# Reading a binder interface through its mutations

The target is a helix-turn-helix transcriptional regulator from Eubacteriales, possibly a single domain of it.

Target sequence: MENSLDVKISENIKREIEQSGKSKSEIAKAIGVSKPTVSQYVSGRIQPSLSTLSKLCNFLNISADEILEIQP

Starting minibinder sequence: SEIERAAEEIAKIVRKKMEEKGKLDEKKEEEVREAAKRYLRNFKRKLAQGLKSKDELAKEIGENIVHYAKSIVGFELPEEVYEEVVEILRRQ

Here is the predicted structure of the unmutated complex.
Amino acid sequence: MENSLDVKISENIKREIEQSGKSKSEIAKAIGVSKPTVSQYVSGRIQPSLSTLSKLCNFLNISADEILEIQP
Amino acid sequence: SEIERAAEEIAKIVRKKMEEKGKLDEKKEEEVREAAKRYLRNFKRKLAQGLKSKDELAKEIGENIVHYAKSIVGFELPEEVYEEVVEILRRQ
């Protein structure tokens, strides 16, 4: 069950990054990580820290609740 | 709900453009609707925070929605789509 939530969170991150229309370079700059690190978020190999997730959500204009599967 | 109605309106605008291009895809329409719901939820949250005007948020979030929709459908959406989406947000 925990693996299912982690997979869903990673899928949500991938979706929001890929559909944002922002390049991986733009995202990397905005959230203070390397471009390869953004690629690892997209592949689901790693997940961002809580502070990095906050910066990502602010940059993409999406609530962290949508990423974390938290009910409104 | 208001969010569901607004998301449906936005999805129908994008559907019409897919129809005009001969590229109607109901799965992509559903993806647009679901994306619009996510942005509408954040729009209402930010509006309740009171840090930006409704007009500012409508323009900013409207731009995000159209950009996301463009990524889903794979073709440029005309400026009138952006204007219609912003107006839908202003009515919320």

Every structure here, and every verdict on whether binding rises, falls or holds, is computed rather than measured.

## Design 1: N64L

What consequence does N64L have for the starting binder's predicted binding?

Result: Predicted binding becomes weaker, so the starting design remains the current lead. N64, on the binder's helix 3, hydrogen-bonds to N61 in a target loop. Leucine is similar in size but cannot make that bond, which may be why the variant has no reliable placement.

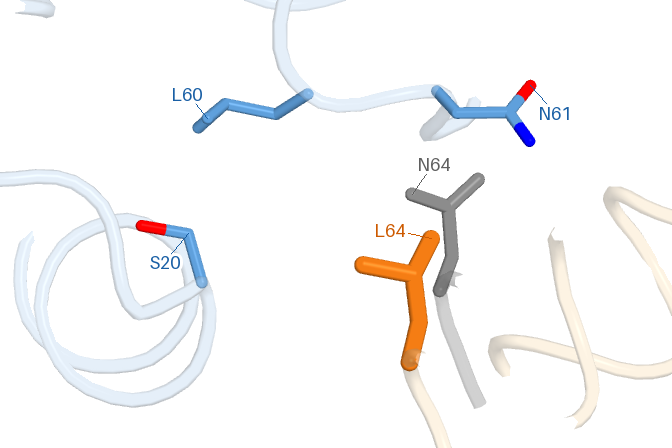
N64L near target S20, L60 and N61, with the old side chain gray, the new one orange and target residues blue. These views use one predicted model apiece and draw its polar contacts as dashes; the text goes by what most predictions agree on, which may be fewer bonds.

## Design 2: N42Y

Is the N42Y variant likely to gain or lose affinity?

Result: It is predicted to lose affinity. Binder N42, on helix 2, hydrogen-bonds to the backbone of target N61 and rests against I62 and S63. With tyrosine, the docking is uncertain. A bulky ring probably cannot reproduce a short amide's close approach to the backbone.

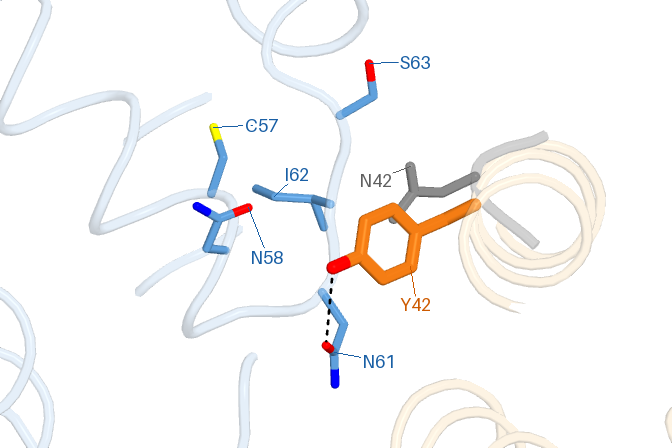
N42Y with target N61, I62 and S63.

## Design 3: N42K

Does N42K give the target a stronger partner than the current lead?

Result: No, a weaker one is predicted, again without a settled pose. Lysine can donate hydrogen bonds, but from the end of a longer, charged chain. Reaching the target's N61 backbone seems to take the right geometry as well as a donor.

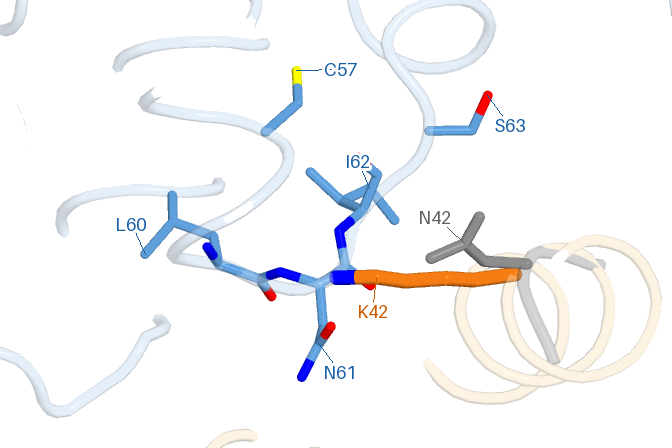
N42K, laid onto the earlier pose, with target N61, I62 and S63.

## Design 4: I61S

Does I61S make the binder stick better?

Result: No, modelled binding gets worse. The binder's I61, on helix 3, lies against the target's N61. Serine offers less nonpolar surface and suits a helix less well. Either could matter, but the complex is too uncertain to tell.

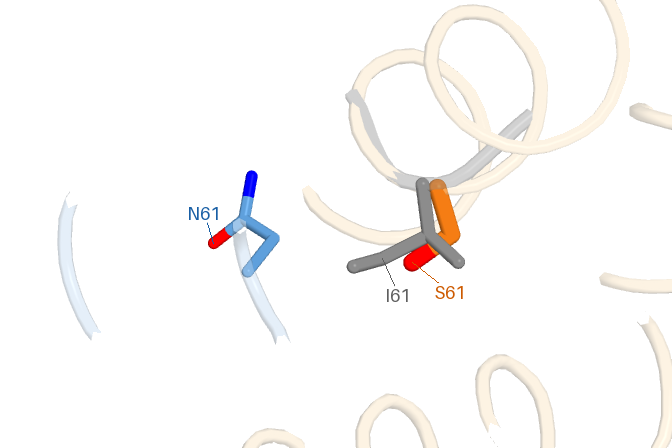
I61S, laid onto the earlier pose, with target N61.

## Design 5: E60K

Does E60K do anything to binding at all?

Result: Yes, it is predicted to weaken it, and no convincing pose emerges. Binder E60, on helix 3, hydrogen-bonds to target N61. Glutamate can accept a bond from an amide, whereas lysine only donates, so losing the acceptor is a plausible cause.

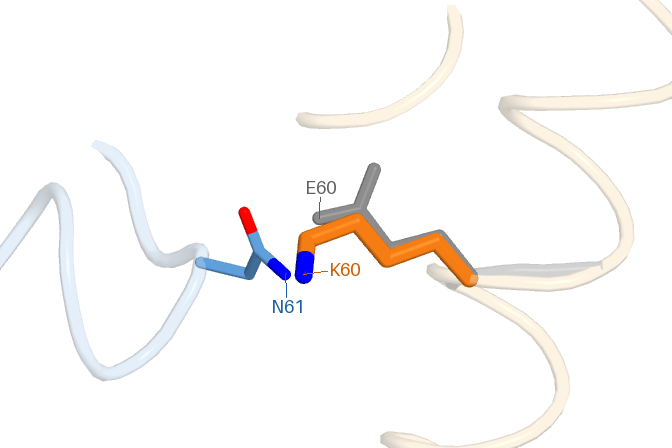
E60K, laid onto the earlier pose, with target N61.

## Design 6: S71L

What happens to binding with S71L?

Result: Computed binding becomes weaker. Binder S71, further along helix 3, sits against Q19 on a target helix. Leucine replaces a small polar group with a large greasy one, and the binder's position becomes doubtful. This polar spot may suit it poorly.

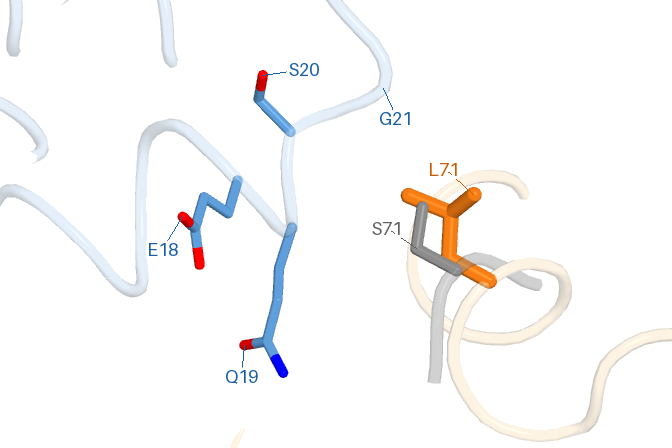
S71L with target E18, Q19, S20 and G21.

## Design 7: R41P

Should we expect R41P to gain or lose affinity?

Result: It is expected to lose affinity, with no dependable docking. R41, on binder helix 2, forms a salt bridge with target E66 and touches P72. Proline removes the charge and tends to disrupt helices, and this design cannot separate those effects.

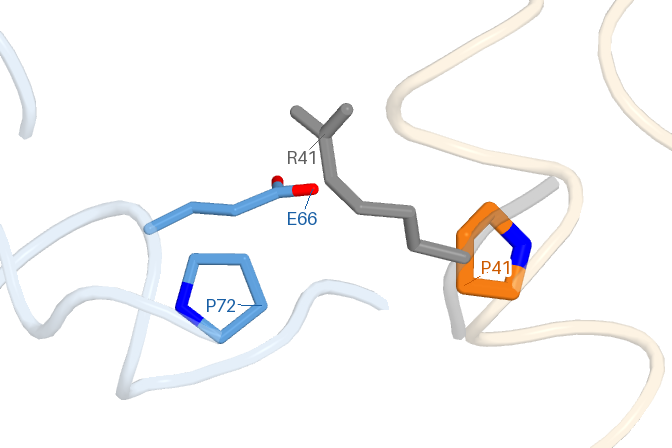
R41P with target E66 and P72.

## Design 8: R38S

Would the target find a stronger partner in R38S?

Result: No, the prediction is a weaker one, with an unresolved pose. Binder R38, on helix 2, makes a salt bridge with target E16 and contacts R15, I62 and E66. Serine removes a like charge beside R15, but the lost bridge and reach apparently matter more.

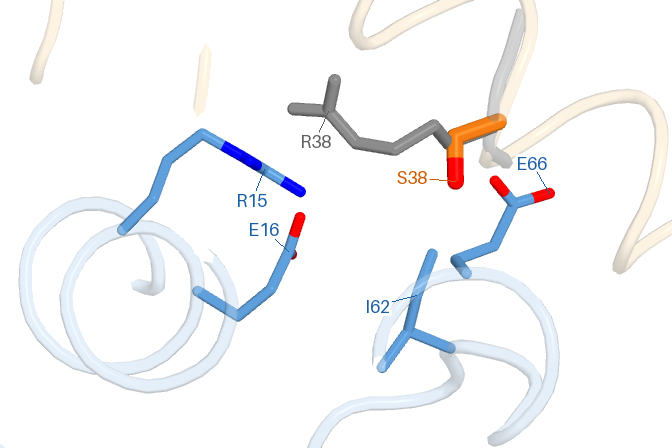
R38S, laid onto the earlier pose, with target R15, E16, I62 and E66.

## Design 9: E60L

Does E60L help the binder hold on?

Result: No, predicted binding is worse, and the placement is unreliable. Like lysine, leucine cannot accept a hydrogen bond from target N61. Since both positive and neutral replacements lose, an added positive charge cannot be the whole explanation at binder position 60.

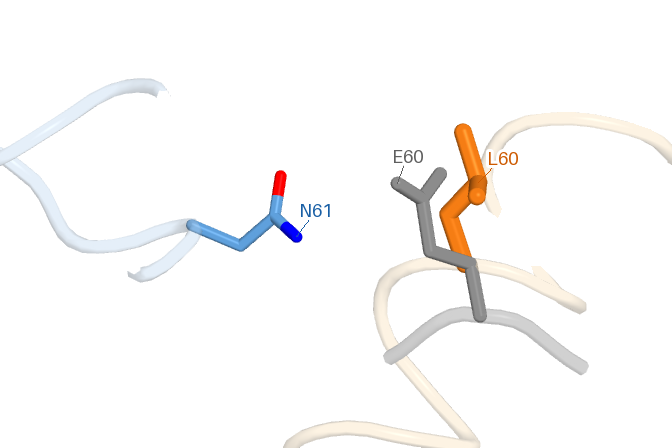
E60L beside target N61.

## Design 10: S71A

Does S71A make any difference?

Result: Yes, it weakens modelled binding and leaves the pose in doubt. Alanine is small, so crowding cannot explain both losses at binder position 71. Both mutations remove the hydroxyl, which may suit target Q19, though the current lead shows no hydrogen bond there.

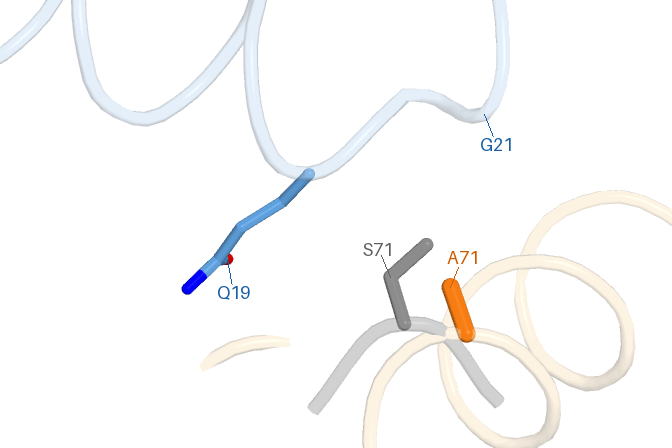
S71A with target Q19 and G21.

## Design 11: Y39Q

What consequence does Y39Q have for binding?

Result: Predicted binding becomes much stronger, and this design becomes the current lead. On binder helix 2, Y39 only leans against target N61. Glutamine hydrogen-bonds to the backbone of target L60 and N61, suggesting that a slim amide suits this backbone better than a ring.

The surroundings shift too. Binder R38 gains a hydrogen bond to target Q19, and binder Y68 meets target S20. Binder N64 trades its bond with target N61 for one to the L60 backbone, while binder E60 loses its bond to N61 and binder I61 loses its contact there.

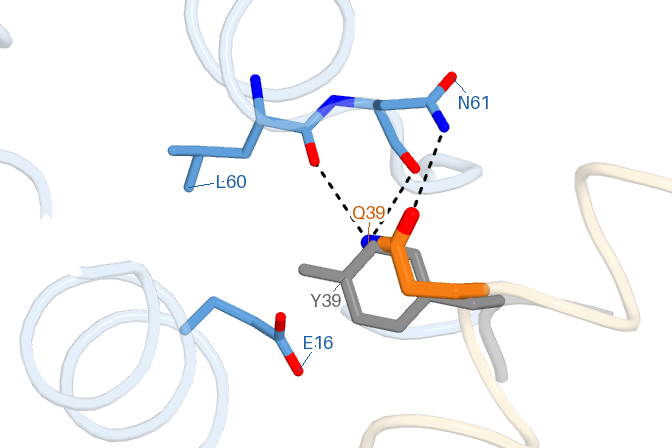
Y39Q with target E16, L60 and N61.

## Design 12: A35I

Is A35I, added to Y39Q, likely to gain or lose affinity?

Result: It is predicted to lose a great deal. Binder A35, on helix 2, just grazes target Q19. With isoleucine, no trustworthy pose is found. The branched side chain may crowd the interface or the binder's own helices, and the faint original contact does not settle it.

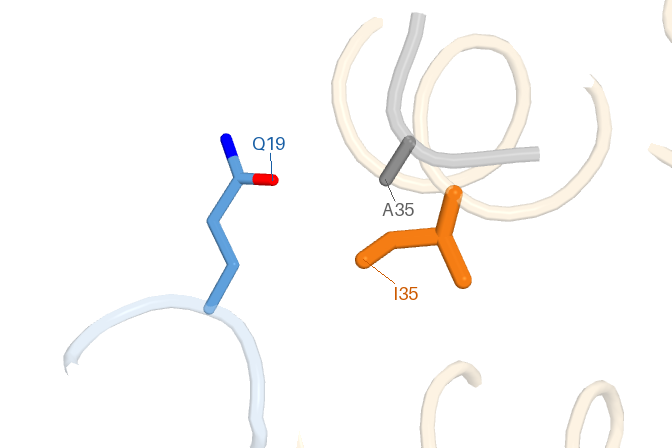
A35I beside target Q19.

## Design 13: N42I

Does N42I offer the target a stronger partner?

Result: No, a far weaker one is predicted, with uncertain docking. Binder N42 still bonds to the backbone of target N61 and touches I62. Isoleucine's side chain cannot hydrogen-bond. With tyrosine and lysine also losing, the position appears to need a compact polar group.

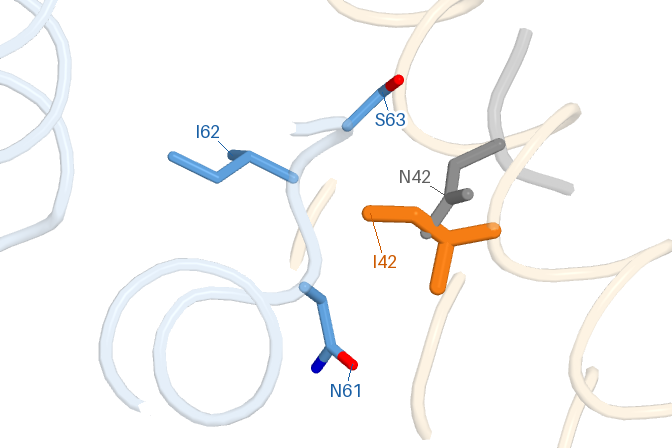
N42I with target N61, I62 and S63.

## Design 14: R41Y

Does R41Y make the binder grip better?

Result: No, computed binding is much worse, and the arrangement is ill-defined. Tyrosine fits a helix better than proline, but it too gives up binder R41's salt bridge to target E66. That points toward the bridge itself being important.

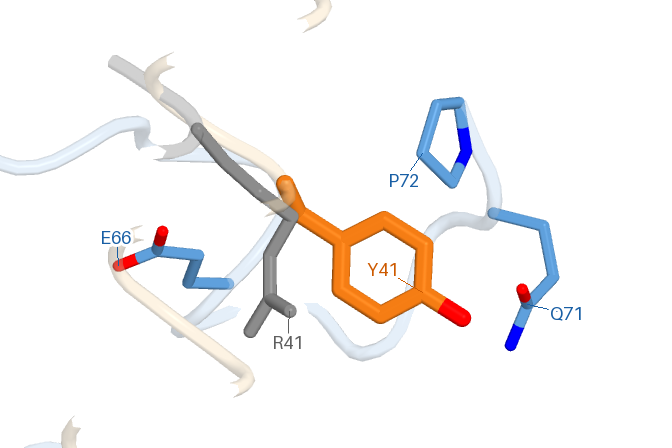
R41Y with target E66, Q71 and P72.

## Design 15: I72Q

Does I72Q affect binding at all?

Result: Yes, it greatly weakens predicted binding. Binder I72, on helix 3, nestles against target Q19. Glutamine could in principle pair with that amide, yet no credible pose appears. Isoleucine's nonpolar bulk may support the contact, the binder's fold, or both.

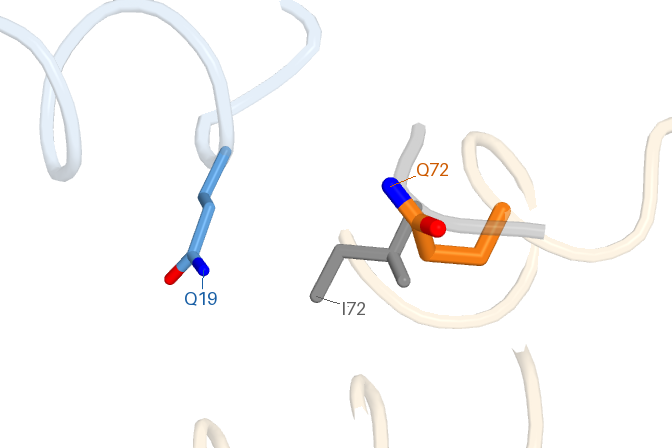
I72Q beside target Q19.

## Design 16: R41K

What does R41K do to binding?

Result: Modelled binding becomes much weaker, without a secure placement. Lysine keeps the positive charge facing target E66, so charge alone seems insufficient. Arginine's longer reach and broad guanidinium group, which proline and tyrosine also lack, probably make the bridge work.

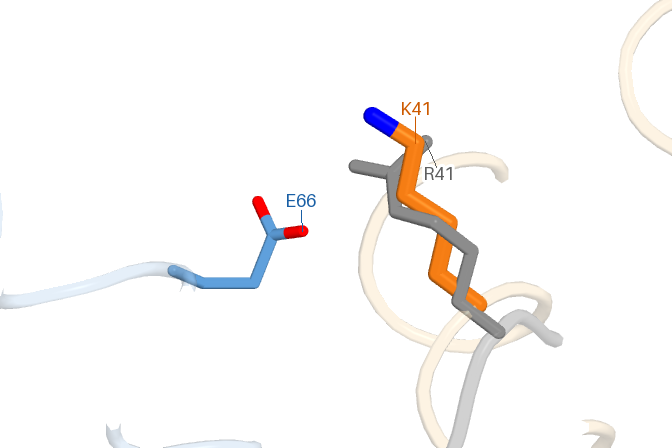
R41K beside target E66.

## Design 17: K46Y

Is K46Y more likely to gain affinity or lose it?

Result: A large loss is predicted. In the current lead, binder K46, on helix 2, hydrogen-bonds to target N61. With tyrosine, the model cannot place the binder with any assurance. A rigid ring may be unable to put its donor where flexible lysine does.

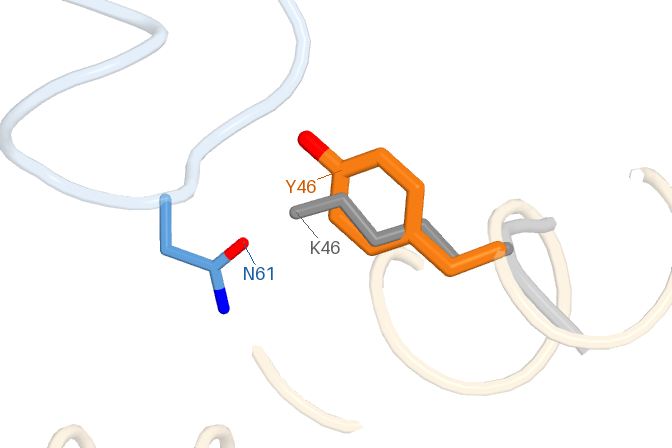
K46Y, laid onto the earlier pose, with target N61.

## Design 18: Y68R

Does Y68R give the target a stronger partner than the current lead?

Result: Yes, a far stronger one is predicted, and the current lead now carries Y39Q+Y68R. Binder Y68, on helix 3, hydrogen-bonds to target E16 and contacts Q19 and S20. Arginine forms a salt bridge with E16, stays against Q19 and hydrogen-bonds to the target's L60 backbone. Its charge and reach plausibly let it engage both sites at once.

Elsewhere, binder E60 regains its bond to target N61, and binder N64 bonds to that residue's backbone. Binder R38 gives up its bond to target Q19, and both R38 and N42 lose contact with target I62.

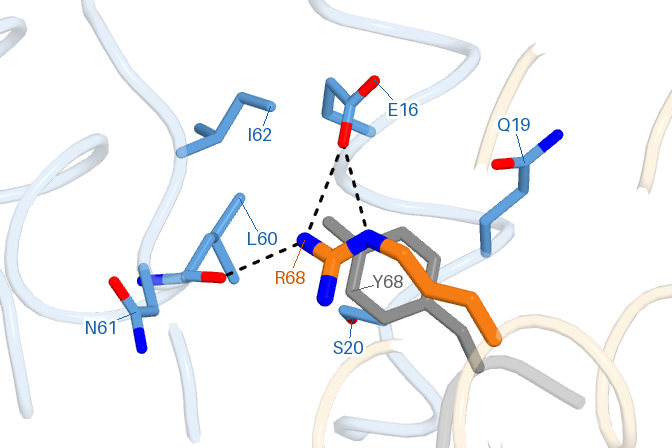
Y68R with target E16, Q19, S20, L60, N61 and I62.

## Design 19: Q39H

Does Q39H make the binder stick better?

Result: No, predicted binding is much worse, so glutamine stays. Binder Q39 hydrogen-bonds to the backbone of target N61, whereas histidine only brushes E16, N61 and I62. Binder N64 also loses its bond to that backbone, and binder R38's renewed bond to target Q19 does not compensate. Like tyrosine, histidine seems to lack the flexible amide's fit.

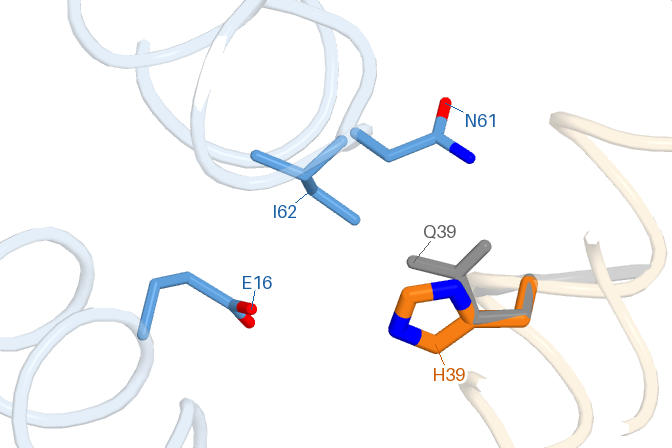
Q39H with target E16, N61 and I62.

## What this target wants from a binder

The best design overall is Y39Q+Y68R, predicted to bind far better than the start and with a confidently modelled interface.

Final sequence: SEIERAAEEIAKIVRKKMEEKGKLDEKKEEEVREAAKRQLRNFKRKLAQGLKSKDELAKEIGENIVHRAKSIVGFELPEEVYEEVVEILRRQ

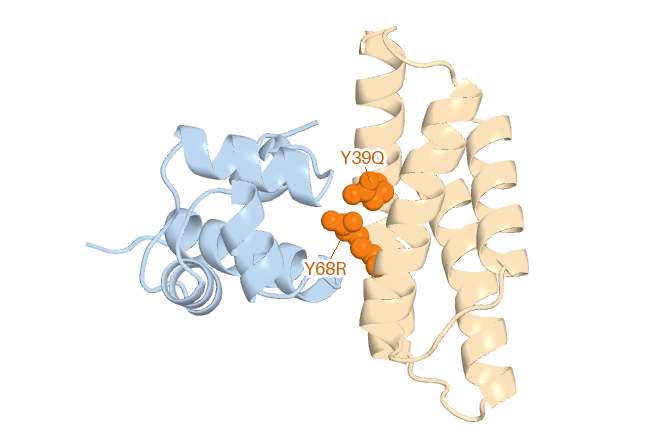
The final complex, with the target pale blue, the binder pale orange and the side chains that differ from the start as orange spheres.

The predictions favor polar side chains of the right length around target N61. Binder Q39, N42 and N64 offer amides to its backbone, while K46 and E60 also hydrogen-bond to it.

They also favor arginines facing the target's glutamates: binder R38 and R68 at E16, and R41 at E66, where even lysine falls short. Around target Q19, they favor a small A35, a nonpolar I72 and S71, whose final pose includes a hydrogen bond to the Q19 backbone. Binder H67 bonds to the target's S20 backbone and binder R45 touches target S63, but neither is tested by mutation.

The predictions argue against rings at binder positions 39, 41, 42 and 46, proline at 41, serine at 38 or 61, and greasy replacements for the polar residues at 42, 60, 64 and 71. Most losing variants have no reliable pose, so the reasons for these preferences remain inferences.